The target is an AsnC family transcriptional regulator from Rhodobacter.

Target sequence: MRCVFVQFRCQPGKTYAVADAIYDREVVSELYSTSGDFDLMAKVYVPEEEDVGHWLNQNLFDIEGISRTLTTMTFKAF

Starting minibinder: GANVSSVRVKVTPKSKDYSAAEVLKILLEEMEKAKSFKEAVKALEKAAERLSGETSFTIEFEDDGGGAEWSAEDVKRAVEEELAANQ

The two are predicted to dock like this:
């Protein structure tokens, strides 16, 4: 499993619905409400053999109510 | 929208053996023949192994509506832009 970090900006009034949908996909280990430019932050597990962008588009980014995402991939963390 | 709005690369060298510019050149070298995003990611993993843990780097992808194709060319361009900023 590859771990990536995804932040979500949600459409007005949709944050709780988006968070529930993310939880229902059972692909995140941690999900937080955040302040600033984004509303939610998730630690996401992606299978090692998958194309990360394609996988996220199919498994998370199809959720209704998301207006913007920021995905961070890390290589050789401390 | 359906387009990747931006891709950014950040390099954090852990030692004096490699500058940020040297790391970025290695990233471009490893990605030279990558034709898909998946191939580019594998090349970046190989680059990280080649650097023996003396550095770390991150790549951020901003998407303004989902469904955008993530490409090797966007990653290469982001690395080239960061290299120019570090020279």
């Amino acid at each position: 499993m590859r771990c990536v970090f995804v932040q979500f900006r949600c459409q007005p009034g949709k944050t709780y619905a988006v968070a529930d949908a993310i939880y229902d996909r059972e692909v995140v280990s941690e999900l937080y409400s955040t302040s600033g430019d984004f509303d939610l932050m998730a630690k996401v597990y992606v299978p090692e053999e998958e194309d990360v962008g394609h996988w996220l588009n199919q498994n998370l980014f199809d959720i209704e109510g998301i207006s913007r995402t920021l995905t961070t991939m890390t290589f050789k963390a401390f | 929208g359906a387009n990747v709005s931006s891709v950014r690369v950040k390099v954090t060298p852990k030692s004096k053996d490699y500058s940020a510019a040297e790391v970025l050149k290695i990233l471009l070298e490893e990605m030279e023949k990558a034709k898909s995003f998946k191939e580019a990611v594998k090349a970046l993993e190989k680059a990280a192994e080649r650097l023996s843990g003396e550095t770390s780097f991150t790549i951020e992808f901003e998407d303004d509506g989902g469904g955008a194709e993530w490409s090797a060319e966007d990653v290469k361009r982001a690395v080239e832009e960061e290299l120019a900023a570090n020279q």

Every structure and binding outcome here was predicted by computation, and none was measured.

## Mutant 1

The binder first took E to K at position 54, D to E at 64 and G to K at 67. Loop residue E54 had no stable contact, D64 on the second strand grazed target S67 and R68, and the loop backbone at G67 hydrogen-bonded to target N57.

This mutant's affinity was estimated to be higher than the starting design's, and it became the current lead. E64 rested against target R68, K67 only brushed N57, and binder A68 settled against target G53 and F61. Closer packing may have helped, though no single mutation could be credited.

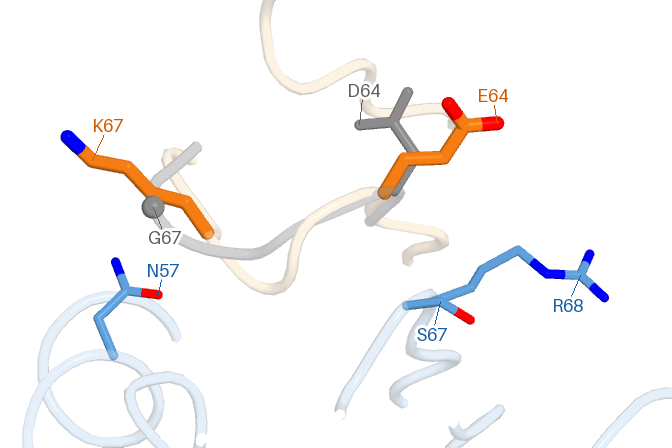
D64E and G67K near target N57, S67 and R68, with old side chains gray, new ones orange and target residues blue. In every panel, a dashed line is a polar contact in that particular model; the description keeps to bonds found in a majority of the models.

## Mutant 2

F to Q at position 61 replaced a second-strand ring that lay against target M73, at a residue whose backbone paired with target T71.

In the prediction, the binder underperformed the current lead. The backbone pairing survived but the M73 contact did not, suggesting that this position needs a hydrophobic side chain as well.

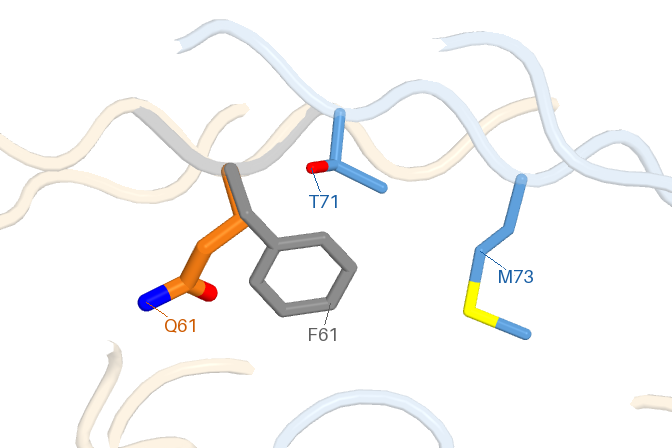
F61Q beside target T71 and M73.

## Mutant 3

Next came F to H at position 37, S to D at 52 and A to M at 68. F37, on the second helix, touched target M73. In the loops, S52 grazed target K76, and A68 met target G53, N57 and F61.

These were predicted to make a far inferior binder. H37 left M73 to hydrogen-bond with target D51, D52 formed a salt bridge with K76, and M68 reached target T71. The new polar contacts may have been poor compensation for lost hydrophobic cover.

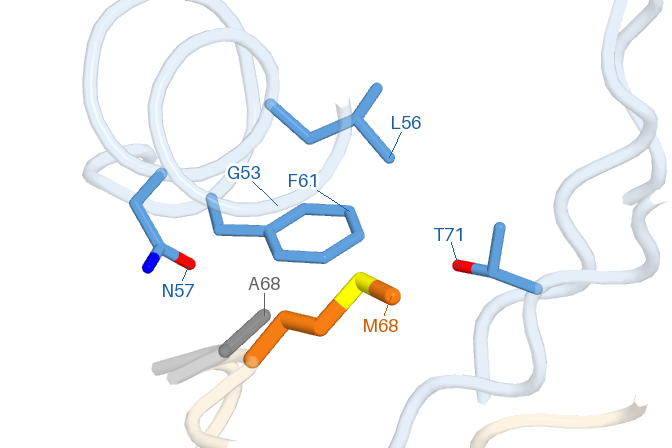
A68M among target G53, L56, N57, F61 and T71.

## Mutant 4

This mutant combined L to A at position 27, E to D at 64 and A to G at 68. L27, on the first helix, had no lasting target contact, while E64 leaned on target R68 and A68 on target G53 and F61.

The set was expected to strongly disfavor complex formation. D64 made a salt bridge with R68, but G68 only skimmed target N57. Losing the alanine methyl may have loosened the loop, and trimming L27 may have weakened the binder's fold.

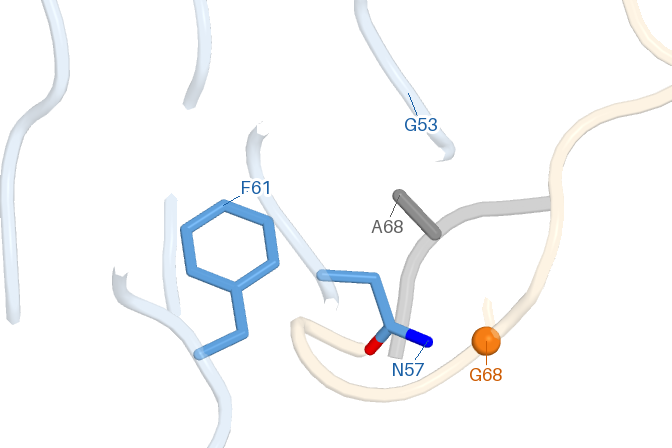
A68G near target G53, N57 and F61.

## Mutant 5

E to Q at position 60 changed a second-strand residue lying against target T72.

The mutation was a predicted improvement for binding, and this mutant became the current lead. Q60 kept that contact, hydrogen-bonded to T72 and also reached target L70. A neutral amide can both donate and accept hydrogen bonds, and probably sits more comfortably beside leucine than a carboxylate does.

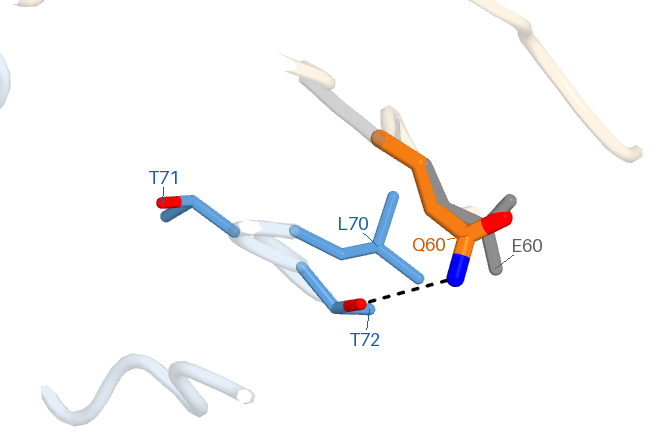
E60Q alongside target L70, T71 and T72.

## Mutant 6

The mutations were A to S at position 2, K to A at 38 and E to K at 62. Loop residue A2 had no regular target partner. K38, on the second helix, hydrogen-bonded to the backbone of target E49 and touched E50 and D51. Strand residue E62 lay on target L70 and formed a salt bridge with R68.

Computed affinity moved downward relative to the current lead. A38 scarcely reached D51, and K62 kept L70 but brought positive charge close to R68. The lost polar contacts could have contributed, but no mutation was tested alone.

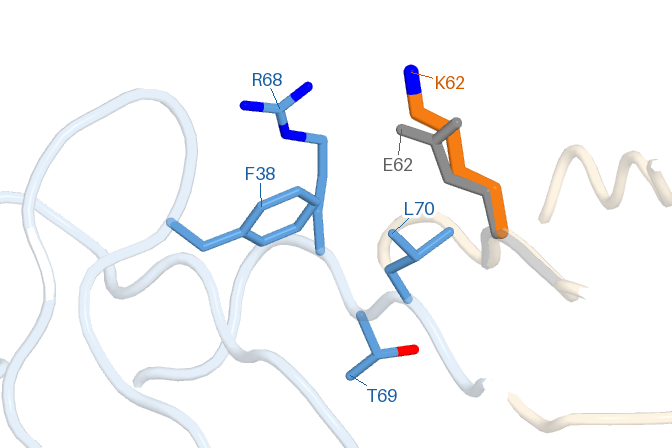
E62K near target F38, R68, T69 and L70.

## Mutant 7

E to K at position 62 returned, with R to K at 8 on the first strand and K to E at 42 on the second helix. Of the old residues, only E62 consistently engaged the target, at R68 and L70.

Affinity was estimated to be lower than the current lead's. K62 only grazed target T69 and L70, and binder K38 lost its hydrogen bond to target E49. Looser packing at position 62 was one possible cause.

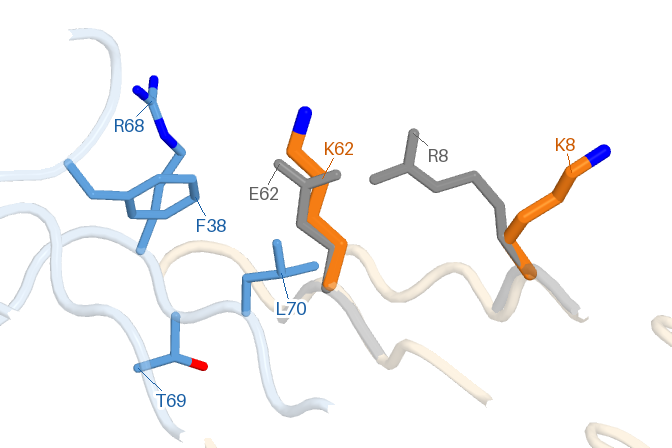
E62K and R8K, with target F38, R68, T69 and L70.

## Mutant 8

D to T at position 17 altered a loop residue with no persistent target contact.

The modelled binder fell short of the current lead. T17 made no such contact either, so the interface did not explain the result.

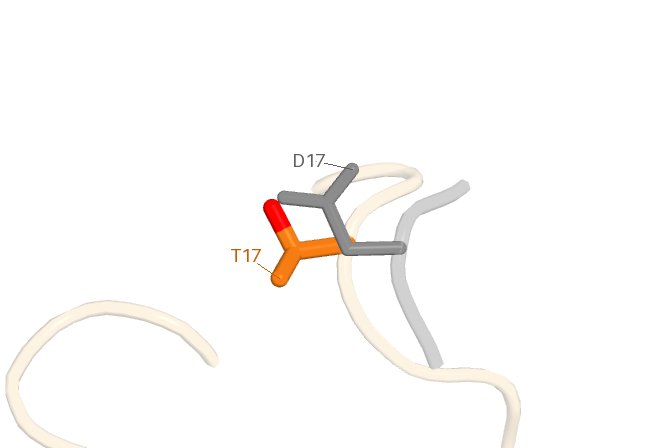
D17T, with no target residue close enough to draw.

## Mutant 9

Here the binder took A to F at position 48, Q to F at 60 and D to Q at 63. A48, on the second helix, brushed target F75 and A77. On the strand, Q60 hydrogen-bonded to target T72 and D63 paired with the backbone of target T69.

The result was expected to be a much poorer binder. F48 reached target F75 and K76, but F60 could not keep the hydrogen bond. Binder F37 came off target M73, and binder T58 off target T72 and T74, as though the added bulk had shifted the fit.

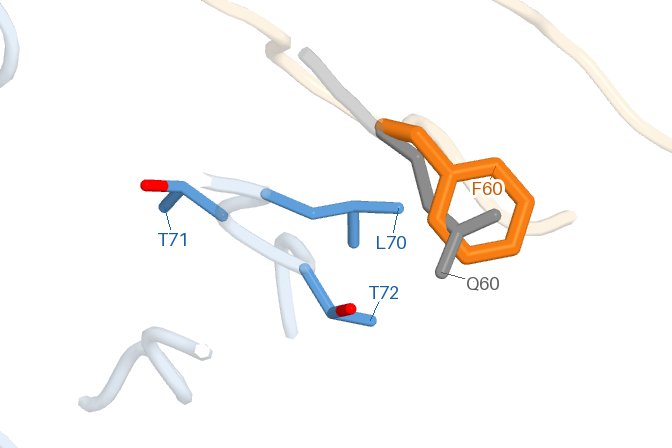
Q60F beside target L70, T71 and T72.

## Mutant 10

This mutant carried F to L at position 37, E to W at 45 and I to R at 59. F37 touched target M73. Helix residue E45 and strand residue I59 both lay against target F75, with E45 also salt-bridged to target R2.

Together they were predicted to weigh heavily against complex formation, compared with the current lead. No reliable bound arrangement emerged, so new contacts could not be read. Putting arginine into a hydrophobic patch and removing the salt bridge were both plausible costs.

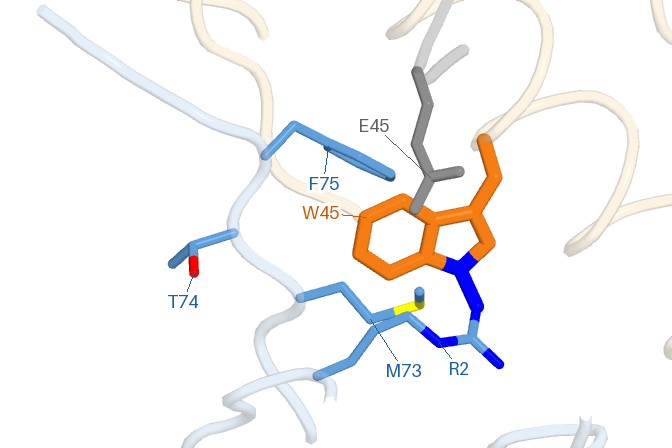
E45W with target R2, M73, T74 and F75.

## Mutant 11

The next set was L to I at position 51, F to I at 57 and D to E at 63. Loop residue L51 grazed target A77, strand residue F57 met target F75 through both ring and backbone, and D63 paired with target T69.

This was a predicted setback for binding. The backbone pairing held and I57 still touched F75, but binder F37 slipped off target M73, and binder T58 off target T72 and T74. Even chemically mild changes may have disturbed the neighboring fit.

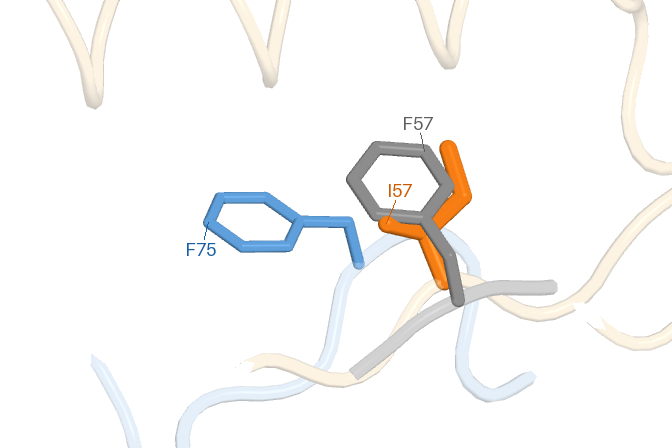
F57I against target F75.

## Mutant 12

F to L at position 57 came with E to R at 62 and A to Y at 68. F57 lay on target F75, E62 bridged to target R68, and A68 nestled against target G53 and F61.

Computed affinity dropped far below the current lead's. L57 kept F75, but R62 faced the like charge of R68, and Y68 lost the alanine's packing. Tyrosine was perhaps too large for that niche.

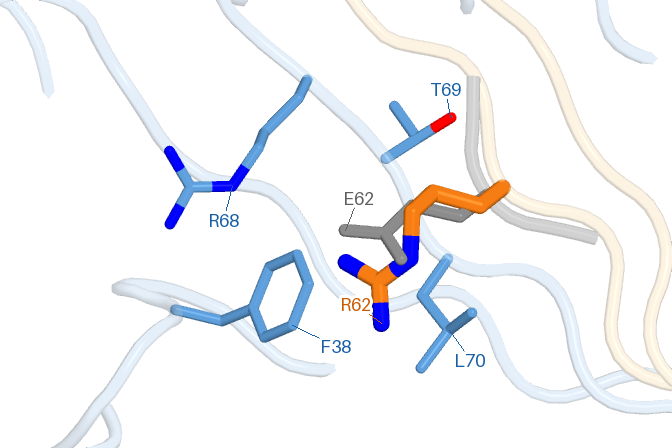
E62R near target F38, R68, T69 and L70.

## Mutant 13

The binder received E to Q at position 45, F to M at 57 and Q to R at 60. E45 was salt-bridged to target R2, F57 rested on target F75, and Q60 hydrogen-bonded to target T72.

Its affinity was estimated to be much lower than the current lead's. The new side chains still lay against the target, but the salt bridge and the T72 hydrogen bond were gone, as was binder F37's contact with target M73. Simply filling these sites seemed insufficient.

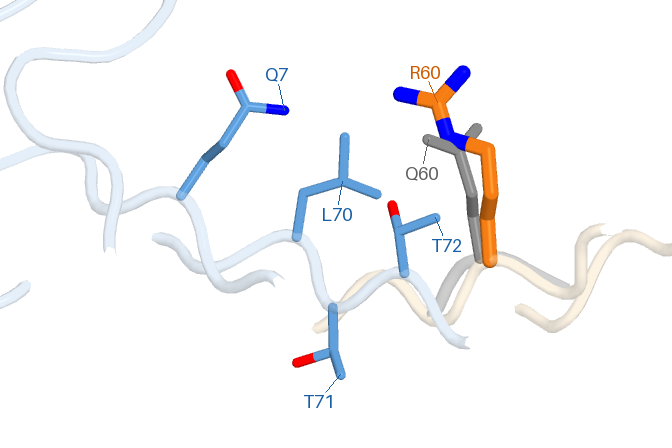
Q60R with target Q7, L70, T71 and T72.

## Mutant 14

The mutations here were E to L at position 45, F to S at 57 and W to Q at 70. E45 engaged target R2 and, like F57, target F75. Loop residue W70 covered target V52, G53 and T71.

The binder was predicted to trail the current lead badly, and could not be placed on the target with confidence. Exchanging large aromatics for smaller polar residues probably removed much of the buried surface.

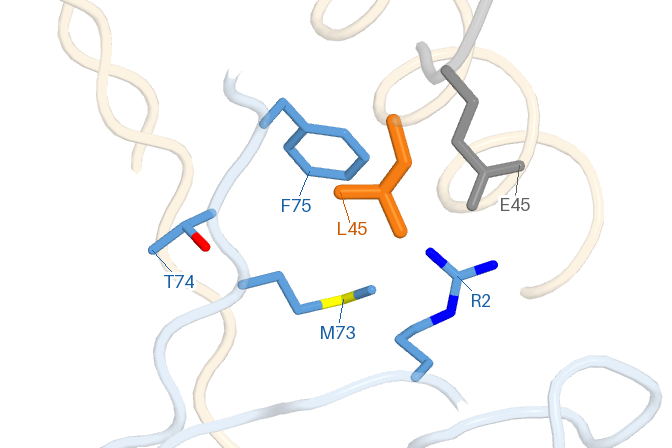
E45L laid onto the earlier design's pose, near target R2, M73, T74 and F75.

## Mutant 15

This mutant had L to K at position 44, A to T at 48 and G to D at 65. From the second helix, L44 pressed on target F75 and A48 brushed it. Loop residue G65 paired with the backbone of target S67.

A greatly inferior binder was predicted, with no dependable pose. Lysine may have been costly to bury against F75, and aspartate may have strained a turn suited to glycine.

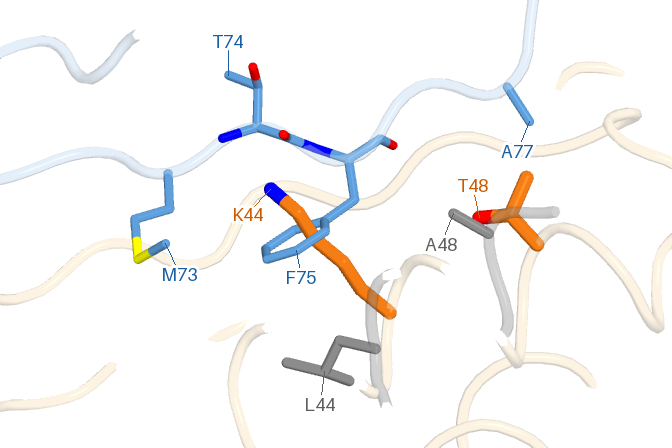
L44K and A48T laid onto the earlier design's pose, near target M73, T74, F75 and A77.

## Mutant 16

P to V at position 13 accompanied K to A at 38 and E to K at 62. P13, on the first strand, had no stable target contact. K38 engaged target E49, E50 and D51, and E62 met target R68 and L70.

The combination was predicted to favor complex formation, and it became the current lead. V13 stayed off the interface, A38 grazed D51, and K62 kept L70 without the salt bridge. Mutant 6 had differed only in carrying A2S instead of P13V, so the contacts did not explain the reversal. Valine may have steadied the strand, since proline lacks the backbone NH used in sheet pairing.

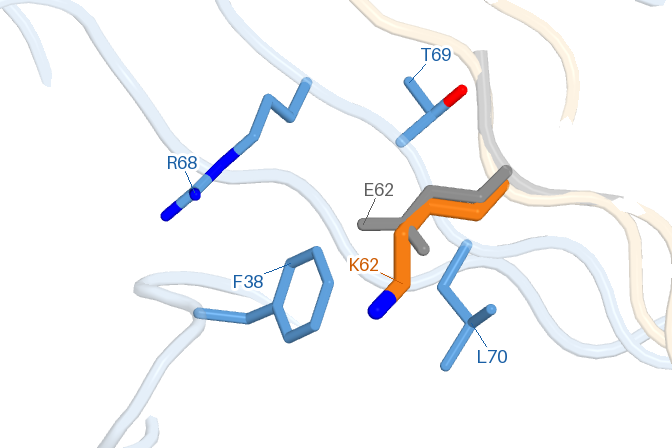
E62K with target F38, R68, T69 and L70.

## What the target wants

Mutant 16 was the best design overall, predicted to bind far better than the start. It carried P13V, K38A, E54K, E60Q, E62K, D64E and G67K.

Final sequence: GANVSSVRVKVTVKSKDYSAAEVLKILLEEMEKAKSFAEAVKALEKAAERLSGKTSFTIQFKDEGGKAEWSAEDVKRAVEEELAANQ

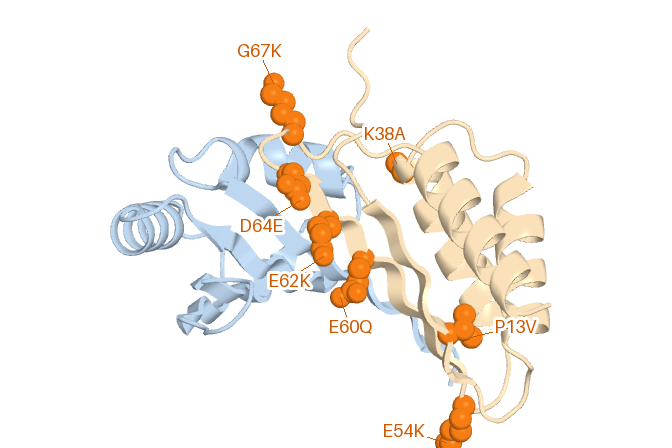
The final complex, with the target pale blue, the binder pale orange and side chains changed from the start as orange spheres.

The predictions favored a binder that paired its strand with the target's, through backbone hydrogen bonds from binder positions 55, 57, 59, 61, 63 and 65 to target A77, F75, M73, T71, T69 and S67. They also favored hydrophobic cover over target M73 and F75, supplied by binder F37, V41, L44, F57, I59 and F61. Single mutations gave the clearest interface evidence, preferring phenylalanine to glutamine at binder position 61 and glutamine to glutamate at 60.

The favored binders also kept E45 opposite target R2, E64 against target R68, glycine at 65, and a small A68 and aromatic W70 against the target helix around G53, though the evidence here came from combined mutations. The polar contacts of binder K38 and E62 were dispensable in the design carrying V13. The predictions argued against combinations that put charged or polar residues into the hydrophobic patch, replaced binder F57, resized position 68, or gave up the hydrogen bond to target T72.